The target is peptide chain release factor N(5)-glutamine methyltransferase from Mycoplasma.

Target sequence: MKYKNEFYTRNKNELIKESKDELARIENGEPLHKVLGYIEMTNLKINVEKDVLIPRYETEELVFLAKKYINKKSDVLDLCTGSGYIALALKKMTNANITASDISNEAIEQTKINAKINNLDIEVVKSDLFENIKKKFDVIVSNPPYIPEDNKLSDSVINHEPHLALFGGKDGNDIYKLIMKDVFKFLNKDGIIIFEISEDNVDYFRKNNFKIIKDINNKNRIALLSRK

Starting minibinder sequence: MKKKKPFTKTAKRSVLYIIRLMIYDLEEVDDPKEAKELKKEMKEFLNFVKSEFILGKKQINILDEQLDILRNDSLTNLEKAEAMDEAIRR

Structure prediction before any mutation:
């Protein structure tokens, strides 16, 4: 039942309690997981009732890859954490020393709620990128906003998810560039930065000597770079 | 007589990510009794996909290869996970 239930969750309109109000919200284009108030991913329950990005299932690939570079003694930063999904997934899988950071108060509050829901102990820091980060890490993982501002999105996304968490400037790379400006100051020797990327922005990462890794759907999904 | 559904791009992506979850679960499971139940559920899911959807020959072969790996009693759970990952990435 586990994998069949997971398939239905990912592919089914999950109106478990079909109140009249919930049905109307879905019919008006509100995302299912905003109506439910949560999404289930990698054995975690992730509340998304605060104004945060709903984690995408593609981001599971980032978690599975990052896990390979992390052990229980590692110091790990989830930069631009949003709902806290990446941080909490890596904490559950590795029991490493996890810090989650975001500029948004809504994201910080949501991440703390999700840590409590899942009984996971992580450090949560409000920070504009690295401004309030006071230590170095072995692994920095990030899925920052990368959608170009003029890109067309469905009405469901545009009307119901925070634009700060979606858009990454005119070409979609502004946040990546800001991170890369300072990231090596916050990496230990041999530390790595791992990004979620898309087919739309992969060329930036190739030009900057990142290793590009495809997901199980054969899409360019992950960019990885080691501090020398 | 059950009518099979179209195998949409969304359904295909979900099946592939669930195969990734299976691989992760095989890598992590230590308890032999839990492992046996997980592998039973993995096989049930793959057979469910075959029975539920209209699939092309290549898609059927991918699912059958995953099932064959799961049924191979000469492989450890980790060896199954590695073989499943290699097969799906081809």
């Amino acid at each position: 039942m586990k994998y069949k239930n997971e398939f239905y969750t990912r592919n089914k309109n999950e109106l478990i309690k079909e109140s009249k109000d919930e049905l109307a919200r879905i019919e008006n284009g509100e995302p299912l997981h905003k109506v439910l108030g949560y999404i289930e991913m990698t054995n975690l329950k992730i509340n998304v009732e605060k104004d945060v990005l709903i984690p995408r299932y593609e981001t599971e690939e980032l978690v599975f890859l990052a896990k390979k570079y992390i052990n229980k003694k590692s110091d790990v930063l989830d930069l631009c954490t949003g709902s806290g999904y990446i941080a909490l997934a890596l904490k559950k899988m590795t029991n490493a020393n996890i810090t989650a950071s975001d500029i948004s108060n809504e994201a910080i509050e949501q991440t703390k709620i999700n840590a409590k829901i899942n009984n996971l102990d992580i450090e949560v820091v409000k920070s504009d990128l690295f401004e309030n980060i006071k230590k170095k890490f072995d692994v920095i993982v990030s899925n920052p906003p990368y959608i170009p501002e003029d890109n067309k999105l469905s009405d469901s996304v545009i009307n119901h998810e925070p634009h700060l968490a979606l858009f990454g400037g005119k070409d979609g790379n502004d946040i990546y560039k800001l991170i890369m400006k300072d990231v090596f100051k916050f990496l230990n020797k041999d530390g790595i930065i791992i990004f979620e990327i898309s087919e739309d922005n992969v060329d930036y990462f190739r030009k900057n000597n990142f290793k590009i890794i495809k997901d199980i759907n054969n899409k360019n999904r992950i960019a990885l770079l080691s501090r020398k | 007589m059950k009518k099979k559904k179209p195998f949409t791009k969304t359904a295909k992506r979900s099946v592939l990510y669930i195969i990734r979850l299976m691989i992760y679960d095989l890598e992590e499971v230590d308890d032999p009794k839990e492992a046996k139940e997980l592998k039973k559920e993995m096989k049930e899911f793959l057979n469910f996909v075959k029975s539920e959807f209209i699939l092309g020959k290549k898609q059927i072969n991918i699912l059958d290869e995953q099932l064959d790996i799961l049924r191979n009693d000469s492989l450890t759970n980790l060896e199954k996970a590695e073989a499943m990952d290699e097969a799906i990435r081809r």

All structures and outcomes here were computed by a structure prediction model, and real binding may differ.

The first design combined E28N and I88G. Binder E28, on helix 1, had formed a salt bridge with target K67, while I88, on helix 4, had rested against target I216. For this pair, the model expected binding to fall sharply, and it found no reliable pose. Removing a charge and a hydrophobic side chain together may have loosened both contacts. The starting sequence remained the working design.

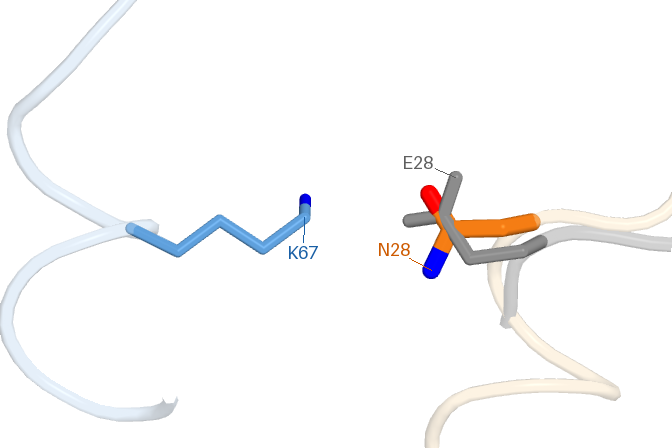
E28N beside target K67, with the old side chain gray, the new one orange and target residues blue. These views use one predicted model apiece and draw its polar contacts as dashes; the text counts only contacts that most of the models share.

L16K, R20Y and Y24Q all lay on helix 1. L16 had touched target N217, R20 target F64 and I216, and Y24 target F64, K67 and M93. When they were applied, predicted binding persisted almost unchanged, and the working design stayed. K16 hydrogen-bonded to the backbone of target I216 and Y20 added target E61, while Q24 kept only F64. Gains and losses may have cancelled.

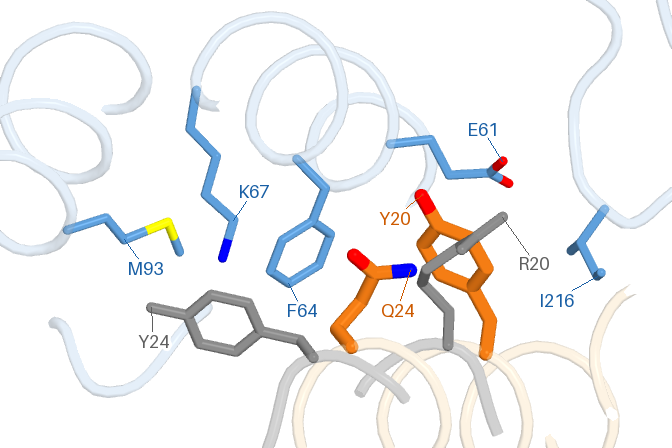
R20Y and Y24Q with target E61, F64, K67, M93 and I216.

Y17R, I18V and L21H changed the middle of that helix. Y17 had lain against target E58, E61 and I216 and hydrogen-bonded to N217. I18 had touched target Y3, E6 and F7, and L21 target E6. Upon these mutations, the modelled complex formed less readily, with no dependable pose, and they were dropped. Shortening one hydrophobic side chain and making another polar perhaps weakened the packing, though no single cause could be separated.

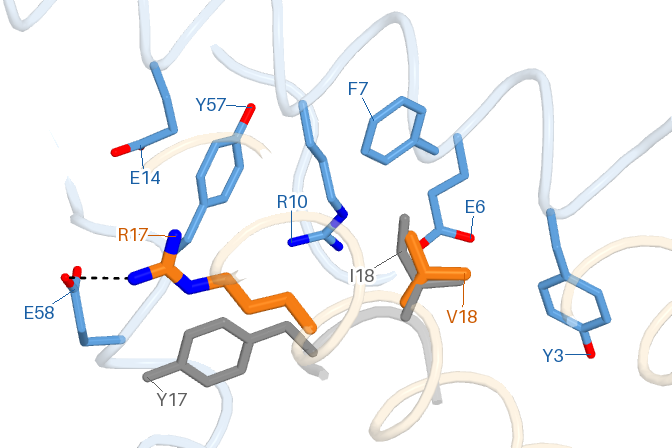
Y17R and I18V among target Y3, E6, F7, R10, Y57 and E58.

A11P and F53I replaced two contacts with target F7, one from helix 1 and one from a loop. Versus the working design, this one was predicted to bind far worse and was discarded. The model could not place it with confidence. Proline can disturb a helix and isoleucine lacks an aromatic ring, so either might have unsettled the pocket around F7.

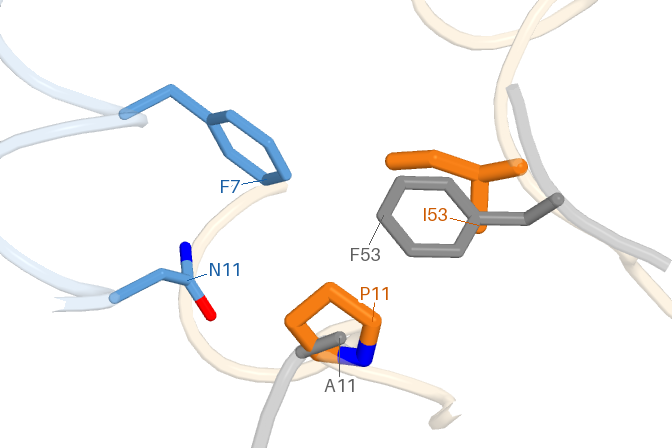
A11P and F53I near target F7 and N11.

V15T put a hydroxyl in place of a methyl on a helix 1 residue that had packed against target F7. Its predicted annotation was affinity-neutral, and valine was retained. T15 only grazed F7, and binder F45 lost target K4. Threonine's similar shape probably made the exchange tolerable.

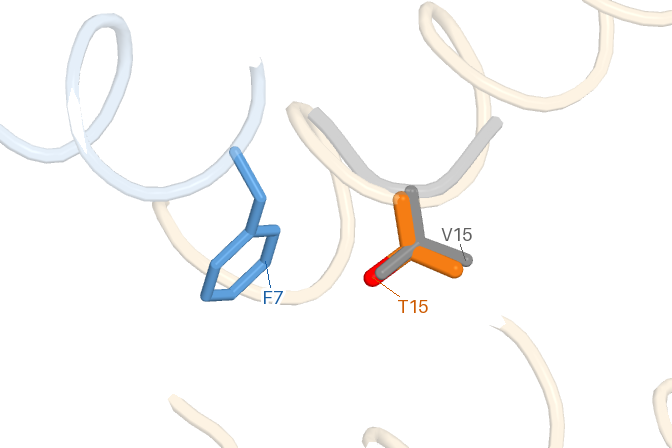
V15T beside target F7.

M42V shortened a helix 2 side chain that had leaned on target Y3. For M42V, the model expected binding to rise, and this became the working design. V42 hardly reached Y3, but binder L38 now packed against it, and binder E41 and E44 hydrogen-bonded to the backbone of target M1. The smaller residue may have let its neighbors settle closer.

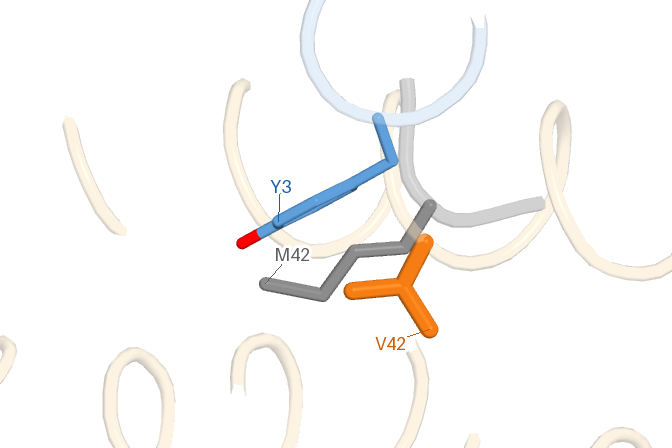
M42V beside target Y3.

E52W placed a large ring on helix 2, where glutamate had only brushed target Y8. When it was applied, predicted binding weakened, so E52 stayed. Tryptophan made no better contact with Y8, and binder E41 gained packing against target M1. These contacts did not explain the decline.

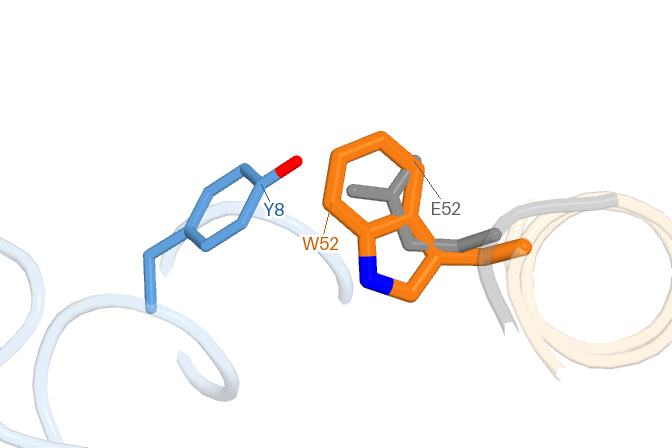
E52W near target Y8.

S14N, E28Q and E41D came together. S14 had touched target F7 and hydrogen-bonded to N11, and E28 had paired with target K67. E41 had contacted target Y3 and the backbone of M1 and K2. Upon these mutations, the modelled complex formed much less readily, and none was kept. N14 added a hydrogen bond to target E14, but Q28 lost the salt bridge and D41 both backbone bonds. The lost charge and shorter reach plausibly outweighed the gain.

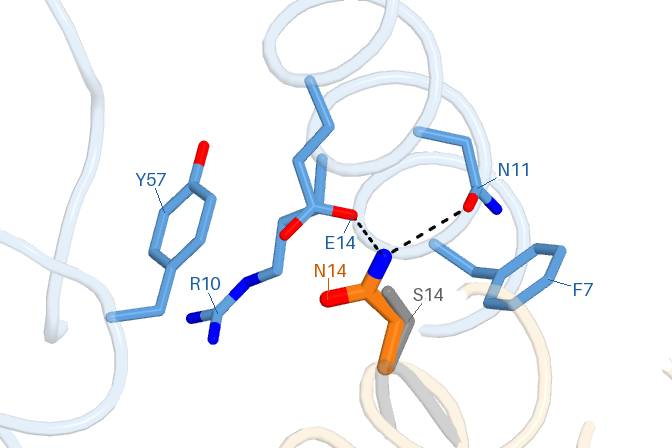
S14N with target F7, R10, N11, E14 and Y57.

A11D, Y17Q and F48W spanned helices 1 and 2. A11 had been skimming target F7 and N11, Y17 had contacted target E58, I216 and N217, and F48 had covered target K4, F7 and Y8. Versus the working design, this one was predicted to bind better, and all three were carried forward. D11 packed against F7, Q17 barely met the target, and W48 kept the same partners. Its broader ring may have covered them more fully, but the credit belonged to the group.

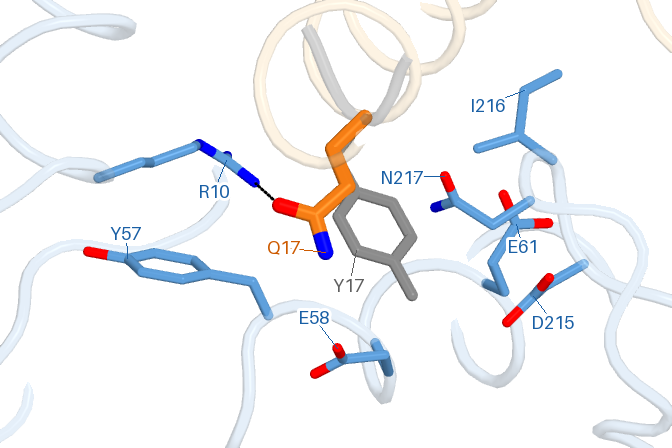
Y17Q among target R10, Y57, E58, E61, I216 and N217.

L16A and Q17L altered adjacent helix 1 positions. L16 had packed against target I216 and N217, while Q17 had lightly touched those two plus target R10, Y57 and E58. The pair's predicted annotation was affinity-reducing, and it was set aside. L17 reached target Y57, but A16 lost N217 and binder R89 lost I216. Alanine may have been too short to cover this loop, or leucine ill suited to the charged surroundings.

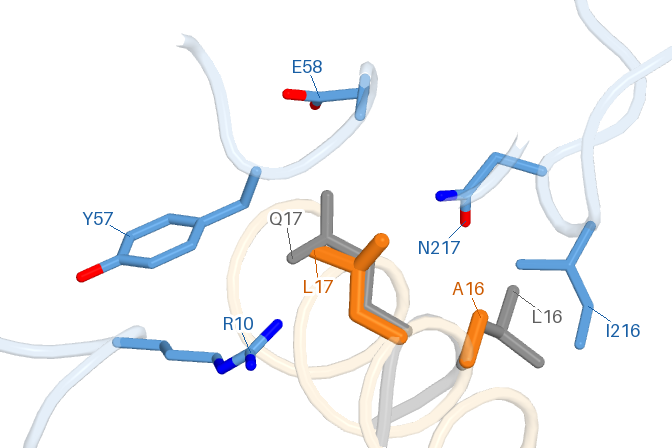
Q17L and L16A with target R10, Y57, E58, I216 and N217.

W48Q removed the helix 2 ring lying over target K4, F7 and Y8. For W48Q, the model expected binding to fall, so tryptophan stayed. Q48 touched only K4, and a new hydrogen bond from binder E52 to target Y8 evidently did not compensate. This single mutation suggested that the two target rings favored an aromatic partner.

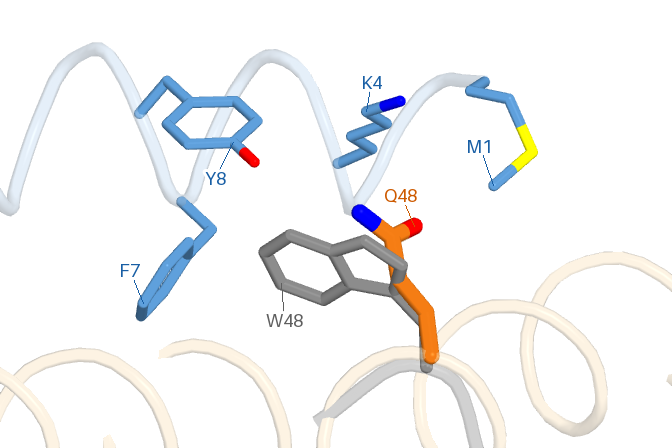
W48Q with target M1, K4, F7 and Y8.

L16D and F45I followed. L16 had met target I216 and N217, and F45, on helix 2, had contacted target Y3, K4 and F7. When they were applied, predicted binding weakened greatly, no credible pose emerged, and both were rejected. Aspartate may have been a poor neighbor for hydrophobic I216, and isoleucine may have failed to span Y3 and F7.

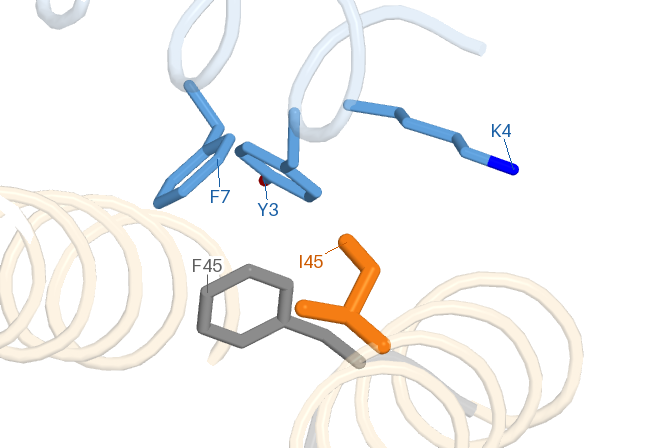
F45I with target Y3, K4 and F7.

V15L, R20K and F53Y were all conservative substitutions. V15 and F53 had touched target F7, while R20 had packed against target E61, F64 and I216, close to the like charge of K68. Upon these mutations, the modelled complex formed far less readily, leaving the working design unchanged. L15 scarcely touched F7, Y53 kept that contact, K20 lost I216, and binder L21 lost target E6. Extra bulk around F7 or thinner coverage of I216 could have been responsible.

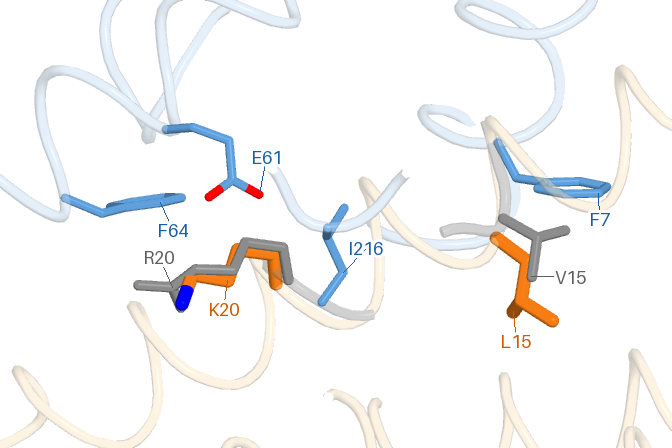
R20K and V15L with target F7, E61, F64 and I216.

S14A and D85E affected helices 1 and 4. S14 had contacted target F7 and hydrogen-bonded to N11, whereas D85 had just grazed target I216. Versus the working design, the pair was predicted to bind better and was adopted. A14 packed against F7 and N11, and E85 formed a salt bridge with target K68. Binder T10 gained a hydrogen bond to target N11, and binder D11 a salt bridge with target K12, though a few other contacts lapsed. Glutamate's reach and alanine's helical preference may both have helped.

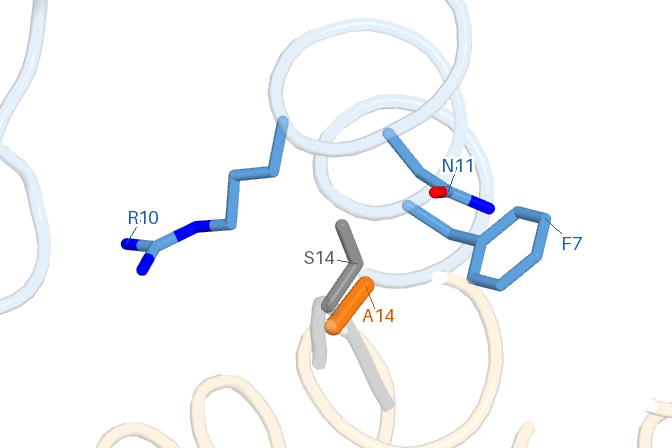
S14A with target F7, R10 and N11.

Y24Q was then tested alone, replacing the helix 1 ring that rested on target F64 and M93. Its predicted annotation was strongly affinity-reducing, and tyrosine stayed. Q24 kept F64 but lost M93, and binder I18 lost target R10. The ring probably mattered on this hydrophobic patch. The same mutation had been tolerated alongside L16K and R20Y, perhaps because Y20 supplied another ring against F64.

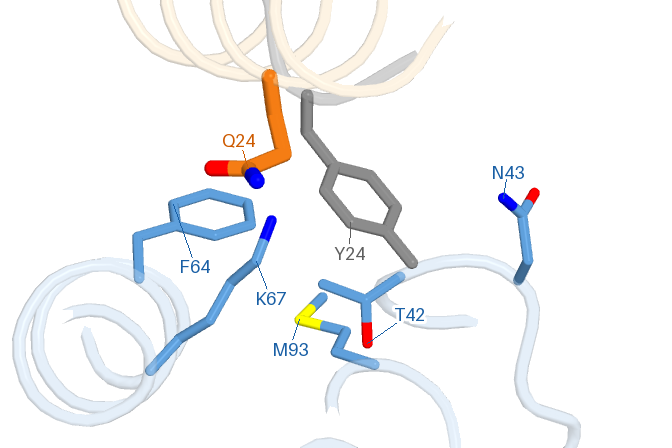
Y24Q with target T42, N43, F64, K67 and M93.

The best design carried A11D, S14A, Y17Q, M42V, F48W and D85E. It was predicted to bind far better than the start, with a confidently modelled interface.

Final sequence: MKKKKPFTKTDKRAVLQIIRLMIYDLEEVDDPKEAKELKKEVKEFLNWVKSEFILGKKQINILDEQLDILRNDSLTNLEKAEAMEEAIRR

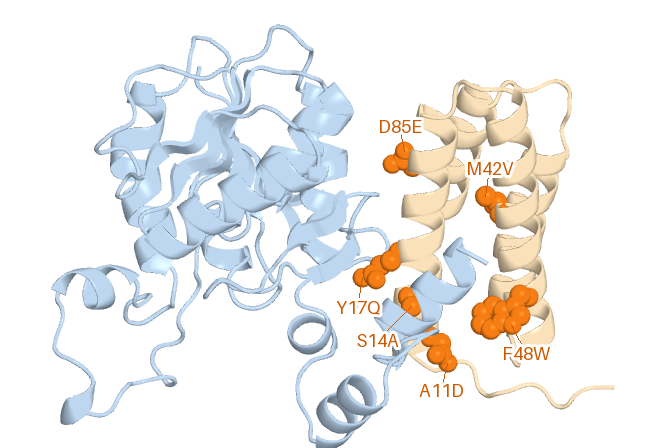
The final complex, with the target pale blue, the binder pale orange and the mutated side chains as orange spheres.

The predictions favored hydrophobic cover for target Y3, F7 and Y8, supplied by binder I18, F45, W48 and F53, with compact residues at binder positions 14, 15 and 42. Target F64 and M93 favored an aromatic partner, binder Y24, while binder L16, R20 and I88 covered target I216. Around these patches, acidic binder D11, D25, E28 and E85 paired with target K12, K2, K67 and K68, respectively.

The clearest things to avoid were glutamine in place of the ring at binder position 48, or at 24 with no other ring nearby, and tryptophan at 52. Proline at 11, alanine or aspartate at 16, a neutral residue at 28 and replacements for F45 or F53 were also disfavored, though only ever in combination with other mutations.